# Nanobody variants against RelE

The target was the mRNA interferase RelE from Acetobacter.

Target sequence: MTSKNEYGIEFSVSAKKEWDKLSGDIKKQFKKKLEKLRFDPYAAPRLRGDLHGLFKVKLRSSGFRMIYQVIDDEIVILILGVGKRNNDDIYTSMKTRI

Starting nanobody, numbered sequentially along the chain: QVQLQESGGGLVQPGGSLRLSCAASGLTVEDYSTGWFRQAPGKEREFVAMIPGILGSPDYADSVKGRFTISRDNGKNTVYLQMDSLKPEDTAVYYCAAGRGVRHRQRRASDYDSWGQGTQVTVSS

In silico complex, binder last:
């Protein structure tokens, strides 16, 4: 049996801008989650509705969330957005990006 | 403003080693992808190695795999290229480059926004 693939981490341009604005602590927390997900990207919860087929990662203590797509052909996790939950949350913003 | 400063080039015998450094300011090497390219006289600039800014394994050109190692020191905001088992065909000006780290694998010069001035590596007996 072939071992699990190690997925590369990529960002959309807009997601990278959002990532660059995060504090070092928040980046560290997301990196910890991504270290595991790189070897099992389907383990994260899936989104529903207009964002069907995408995945989410949340940081419970801070309310930050990250949304990504798995691109198996390229062996890549493509991060589409990262931000804090609020009334105008990242899910609403994400619908305009897909 | 982003600045990349290479150092560590020089003259070395075949089979020898050099360690190139790329000290960065105006960006954090932990968050950016950093690559090394080289250009011999009369040739186009070619990819040597890159290290992703976010999690991921380094990527190497086939011609240097097993001989060169790229690494990063976040505390010094510096990227290194350890060059072992050097050959005359490794003679070139070596350039450090940095990009936003949007793609996991960035082998094209156009993938990089910022460039250093270059450092000469000469391998001859």
């Amino acid at each position: 049996m072939t071992s699990k693939n190690e997925y590369g981490i990529e960002f959309s341009v807009s997601a990278k801008k959002e990532w660059d604005k995060l504090s070092g602590d928040i980046k560290k927390q997301f990196k910890k989650k991504l270290e595991k997900l790189r070897f099992d990207p389907y383990a994260a919860p899936r989104l529903r509705g207009d964002l069907h087929g995408l995945f989410k990662v949340k940081l419970r203590s801070s309310g930050f969330r990250m949304i990504y797509q798995v691109i198996d052909d390229e062996i890549v996790i493509l991060i589409l957005g990262v931000g804090k939950r609020n009334n105008d949350d990242i899910y609403t913003s994400m619908k305009t990006r897909i | 403003q982003v600045q990349l400063q290479e150092s560590g080039g020089g003259l070395v015998q075949p089979g020898g080693s050099l360690r190139l450094s790329c000290a960065a300011s105006g960006l954090t090497v932990e968050d950016y992808s950093t690559g090394w390219f080289r250009q011999a006289p009369g040739k186009e600039r070619e990819f040597v190695a890159m290290i992703p800014g976010i999690l991921g394994s380094p990527d190497y050109a086939d011609s240097v795999k097993g001989r060169f190692t790229i690494s990063r020191d976040n505390g010094k905001n510096t990227v290194y290229l350890q060059m072992d088992s050097l050959k005359p065909e490794d003679t070139a000006v070596y350039y450090c480059a940095a990009g936003r780290g949007v793609r996991h694998r960035q082998r094209r010069a156009s993938d990089y926004d910022s460039w250093g001035q270059g450092t000469q590596v000469t391998v001859s007996s």

All structures and binding outcomes here were predicted by computer rather than measured.

## The CDR2 and CDR3 loops

The first variant combined Ile54Glu, Leu55Asn and His104Tyr, and predicted binding declined sharply. In the parent, binder Ile54 lay against target Phe11, Trp19 and Lys31, and Leu55 against target Lys31, Leu34, Glu35 and Arg38. Polar replacements probably suited this largely greasy surface poorly, but the variant had no reliable pose to check.

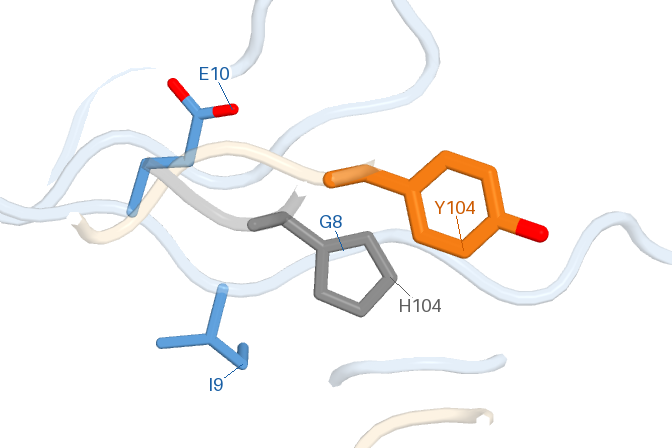
His104Tyr laid onto the parent's pose near target Gly8, Ile9 and Glu10, with the old side chain gray, the new one orange and target residues blue. The close-ups each come from a single predicted structure, whose polar contacts are dashed; only those that persist from model to model count as bonds in the text.

With Leu55Ile, Gly99Ala and His104Arg, the modelled binder held the target less firmly. Binder His104 had rested on target Gly8 and Glu10, whereas Gly99 had no lasting contact. The new pose was uncertain, leaving the cause unresolved.

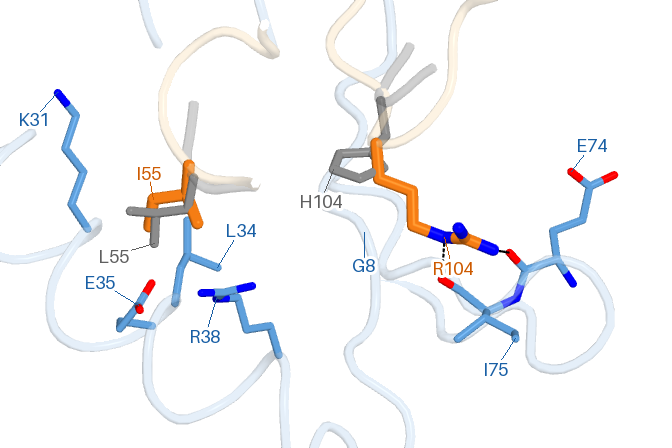
Leu55Ile and His104Arg near target Gly8, Leu34, Arg38 and Ile75.

Computationally, the variant carrying Pro52Asn and Arg100Asp bound favorably and became the parent. Binder Asn52 grazed target Ile9, and Asp100 kept the backbone hydrogen bond to target Lys16. Binder Leu55 also reached Ile9 and Ser57 bonded to target Arg38, although Asp31 lost its salt bridge to target Lys31. An acid may suit the surroundings of Lys16 better than arginine, but neither replacement was tested alone.

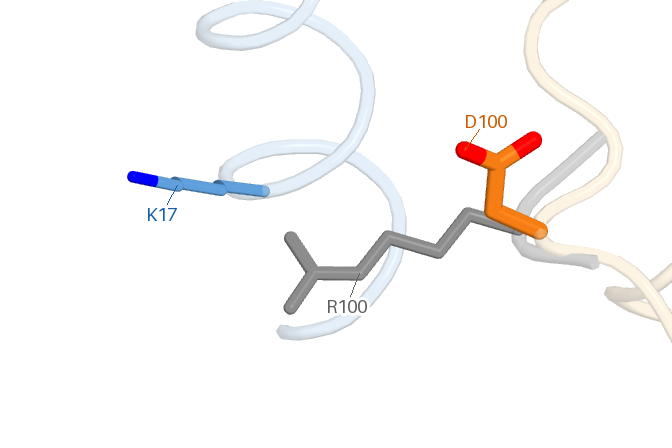
Arg100Asp near target Lys17.

With Asp31Tyr and Val102Trp, the binder was expected to bind far less tightly. Binder Asp31 had formed a salt bridge with target Lys27, while Val102 paired backbones with target Phe11 and touched Lys16. No credible pose emerged; lost charge or added bulk could have been responsible.

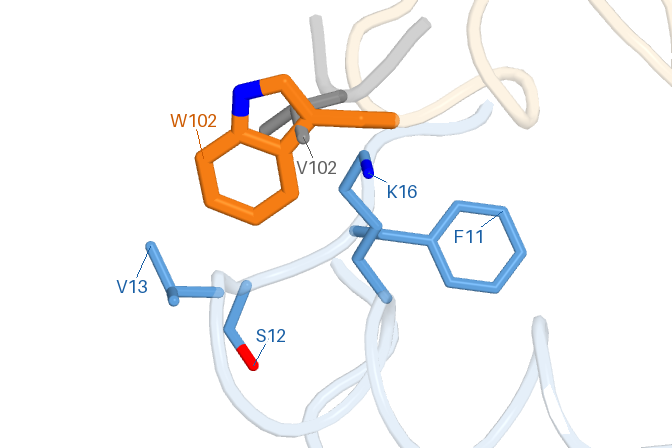
Val102Trp near target Phe11, Ser12, Val13 and Lys16.

Asp100Thr and His104Arg came next, and the predicted outcome was a steep decline. Both binder positions had hydrogen-bonded through their backbones, to target Lys16 and Glu10 respectively. Threonine removed a potentially useful charge near the lysine, though the unsettled pose could not confirm this explanation.

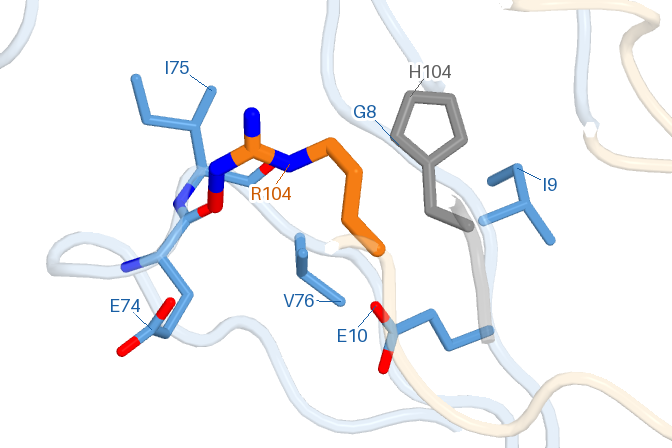
His104Arg near target Gly8, Glu10, Glu74 and Ile75.

With Asp31Glu and Arg103Leu, the modelled grip on the target was much weaker. Glutamate kept binder position 31 acidic but lengthened it, while leucine removed a positive side chain that had lain against target Glu10. Without a dependable pose, either could have been the cause.

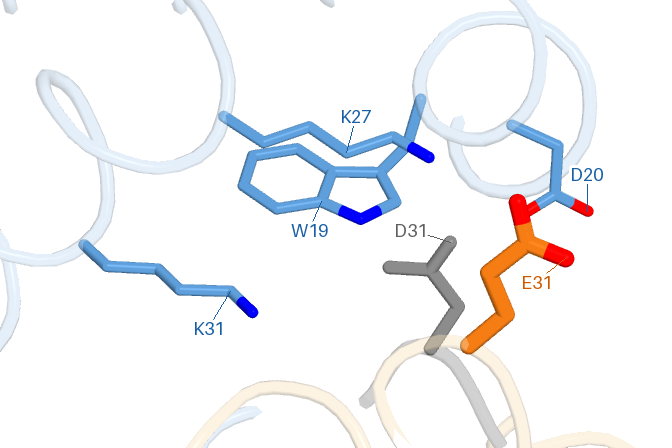
Asp31Glu laid onto the parent's pose near target Trp19, Asp20, Lys27 and Lys31.

The variant carrying Leu55Pro and Arg103Tyr compared very unfavorably with the parent in the prediction, and could not be placed with confidence. Proline probably could not fill the space that binder Leu55 had occupied between target Ile9 and Leu34, and tyrosine again removed the charge beside target Glu10.

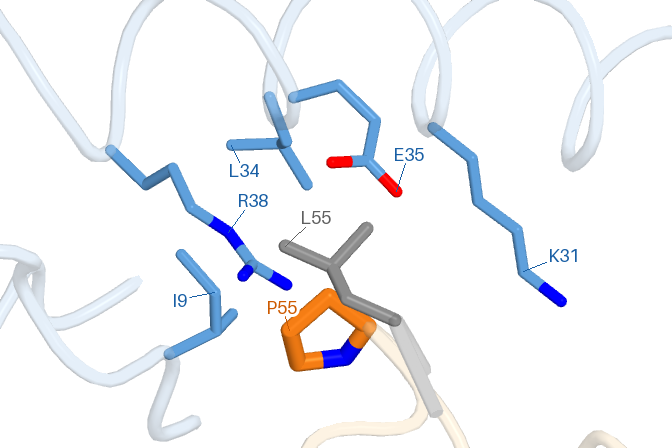
Leu55Pro laid onto the parent's pose near target Ile9, Leu34 and Arg38.

With Val102Lys and His104Ser, much looser binding was expected, and the pose was unreliable. Lysine at binder position 102 may have been repelled by target Lys16, while serine offered less surface than histidine to cover target Gly8 and Glu10.

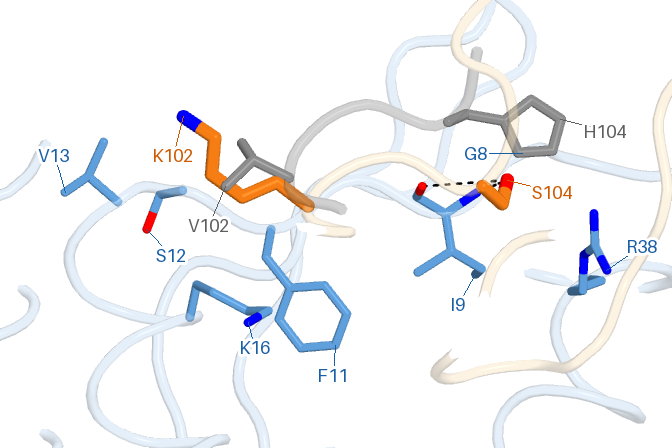
Val102Lys and His104Ser near target Gly8, Phe11 and Lys16.

Ser57Asp and His104Arg were introduced together, and predicted binding improved, so both were kept. Binder Asp57 turned a hydrogen bond with target Arg38 into a salt bridge, despite lying near target Glu6. Binder Arg104 preserved the histidine's contacts and added hydrogen bonds to the backbone of target Glu74 and Ile75. The earlier losses involving His104Arg may therefore have come from the accompanying replacements.

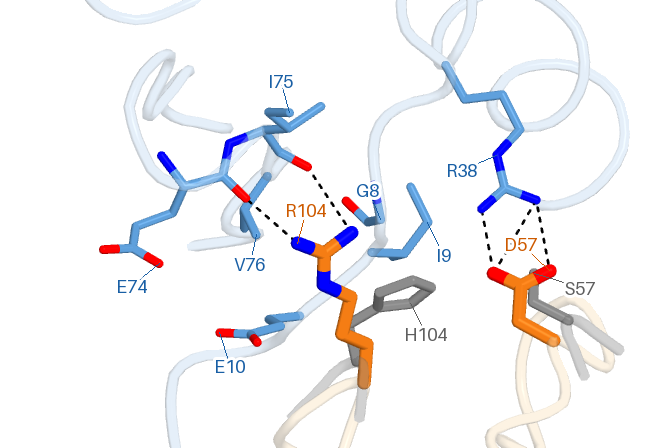
His104Arg and Ser57Asp near target Glu10, Arg38, Glu74 and Ile75.

## Around the edges of the contact surface

With Gln106Leu, the modelled binder held the target more firmly, and this variant became the parent. Neither side chain made steady contact with the target. Elsewhere, binder Asp100 exchanged its backbone bond to target Lys16 for a salt bridge, and Arg104 stopped packing against target Glu10. The benefit was presumably indirect, perhaps through the shape of CDR3.

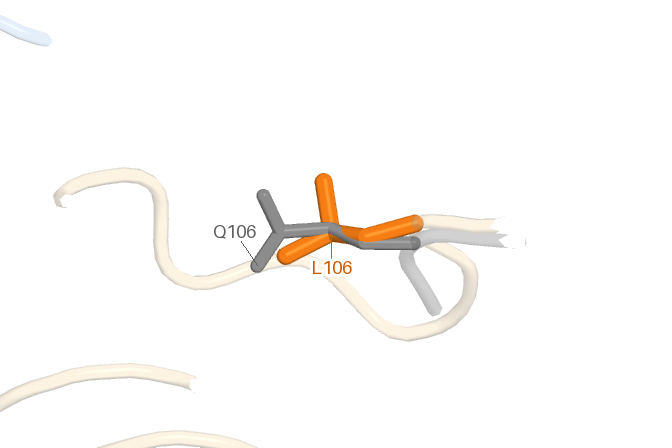
Gln106Leu, with no target residue close enough to draw.

Computationally, the variant carrying Val29Phe, Thr34Met and Gly53Pro bound better than the parent and replaced it. Binder Phe29 and Met34 had no steady target contacts, but Pro53 gained a backbone hydrogen bond to target Lys31. Binder Glu30 switched its salt bridge from target Lys31 to Lys27, and Asp100 regained its backbone bond to target Lys16. Proline may have stiffened CDR2, though its contribution was not isolated.

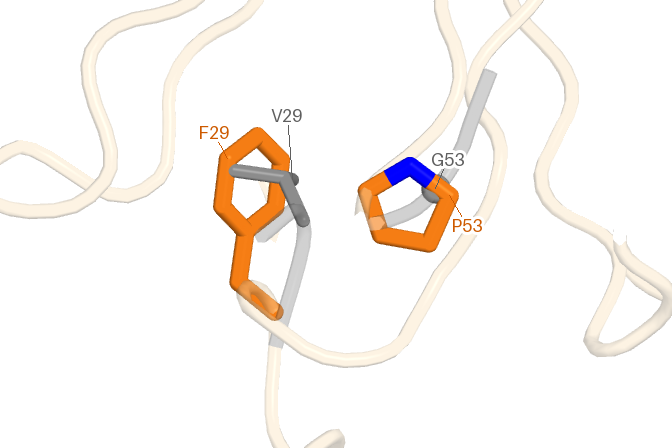
Gly53Pro and Val29Phe, with no target residue close enough to draw.

## The CDR1 acids and the neighboring loops

With Asp31Ala, the binder was expected to bind much less tightly. Alanine kept the backbone bond to target Lys16 but lost the salt bridge to target Lys27 and the packing against target Asp20. Relief from the like charge of Asp20 apparently did not compensate. This single replacement suggested that the aspartate side chain itself mattered.

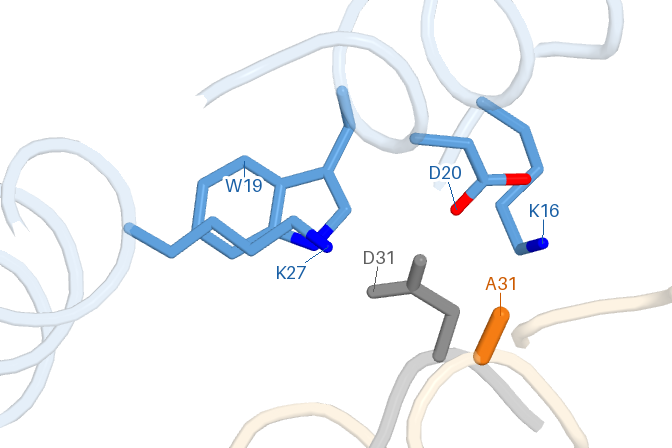
Asp31Ala near target Lys16, Trp19, Asp20 and Lys27.

Glu30Leu was paired with Leu55Tyr, and the predicted outcome was a large decline, with no trustworthy pose. Leucine could not reproduce binder Glu30's salt bridge to target Lys27, and tyrosine may have been too large for the space beside target Ile9 and Leu34.

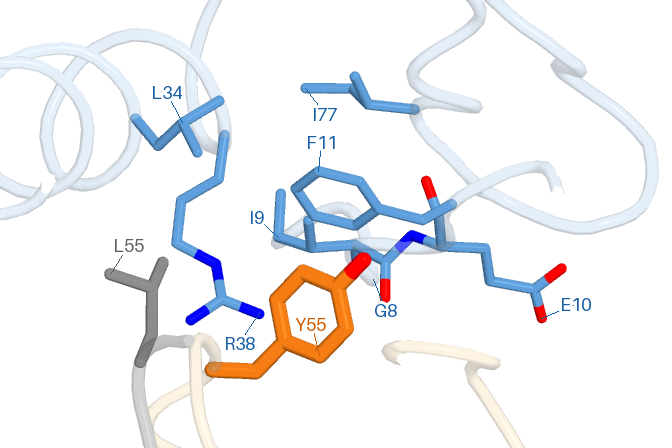
Leu55Tyr laid onto the parent's pose near target Ile9, Phe11, Leu34 and Arg38.

With Glu30Trp alone, the modelled binder held the target less firmly. The salt bridge to target Lys27 disappeared, and tryptophan found no lasting contact in return. This site appeared to reward charge more than hydrophobic surface.

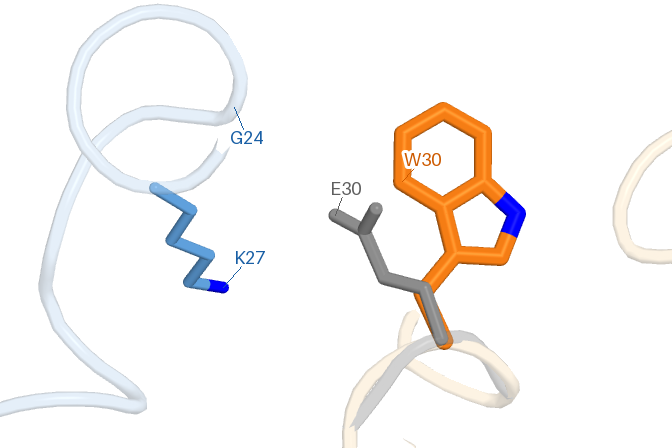
Glu30Trp near target Gly24 and Lys27.

The variant carrying only Leu55Asn fared far worse than the parent computationally, and its pose was uncertain. Binder Leu55 had nestled against target Ile9, Leu34 and the side chains of Lys31, Glu35 and Arg38, whose carbon stems can pack like nonpolar groups. Asparagine is similar in size but polar, so the loss pointed to a need for hydrophobic packing.

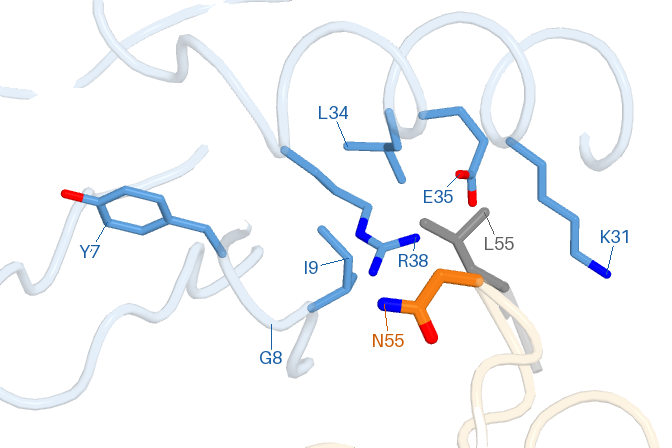
Leu55Asn near target Ile9, Lys31, Leu34, Glu35 and Arg38.

With Glu30Ser and Asn52Leu, far weaker binding was expected, and no convincing pose formed. Serine removed the binder's Glu30 charge opposite target Lys27. Binder Asn52 had only brushed target Ile9, so any harm from leucine may have involved the loop's shape.

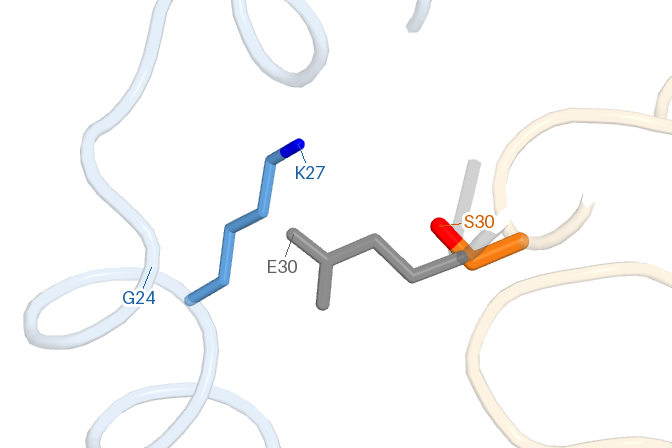
Glu30Ser near target Gly24 and Lys27.

Asp31Glu, Ile54Met and Arg104Tyr were combined, and predicted binding fell steeply. They altered the binder's reach toward target Lys27, its packing on target Phe11 and Trp19, and its bonds to the backbone of target Glu74 and Ile75. With the pose in doubt, these effects could not be separated.

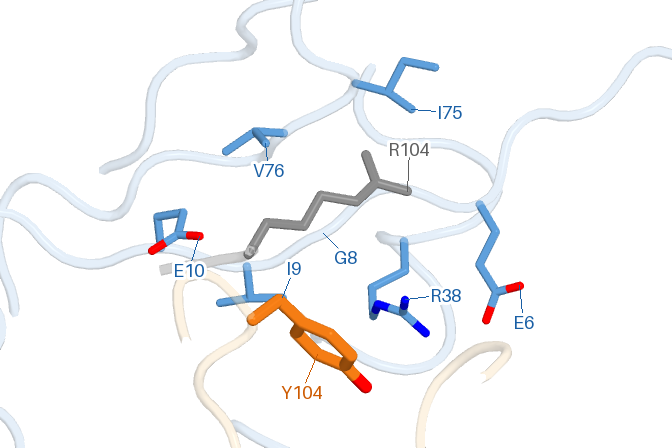
Arg104Tyr near target Gly8, Glu10, Ile75 and Val76.

With Asn52Arg and Ile54Ser, the modelled hold was much weaker, again without a reliable pose. Serine probably left target Phe11 and Trp19 poorly covered, and arginine may have crowded the space near target Ile9.

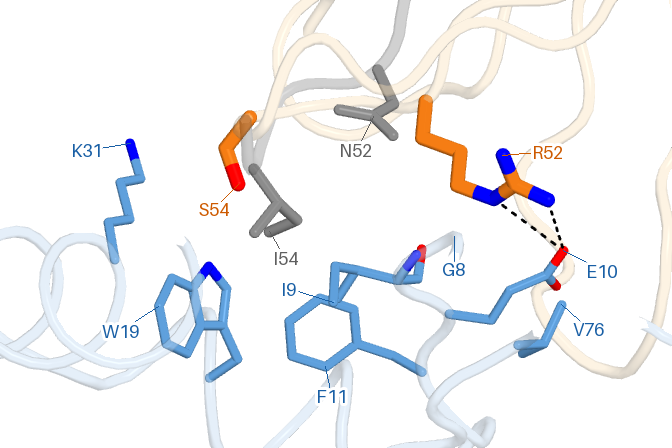
Asn52Arg and Ile54Ser near target Ile9, Phe11 and Trp19.

## The whole interface

The best design carried Val29Phe, Thr34Met, Pro52Asn, Gly53Pro, Ser57Asp, Arg100Asp, His104Arg and Gln106Leu. It was predicted to bind far better than the starting nanobody, with a confidently modelled interface.

Final sequence: QVQLQESGGGLVQPGGSLRLSCAASGLTFEDYSMGWFRQAPGKEREFVAMINPILGDPDYADSVKGRFTISRDNGKNTVYLQMDSLKPEDTAVYYCAAGDGVRRRLRRASDYDSWGQGTQVTVSS

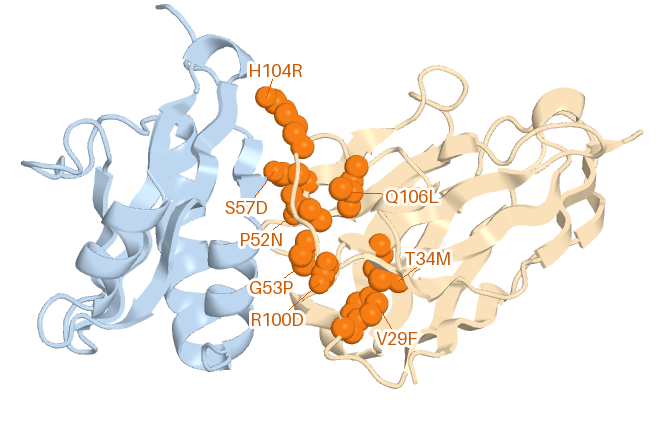
The final complex, with the target pale blue, the binder pale orange and side chains that differ from the start as orange spheres.

The predictions favored a hydrophobic center flanked by matched charges. In CDR2, that meant binder Ile54 on target Phe11 and Trp19, and Leu55 against target Ile9 and Leu34. In CDR1, it meant acidic Glu30 and Asp31 facing target Lys27. Single replacements supported the roles of binder positions 30, 31 and 55 most directly.

With less certain individual credit, the predictions also favored binder Asp57 opposite target Arg38, Asp100 near Lys16, a compact Val102 pairing backbones with Phe11, Arg103 beside Glu10, and Arg104 reaching the backbone of Glu74 and Ile75. Leucine at binder position 106 helped without steady target contact.

The changes to avoid, on these predictions, were removing either CDR1 acid and making position 55 polar. Polar residues at binder position 54, and bulky or positive ones at 102, also accompanied large losses, though only in combination with other replacements.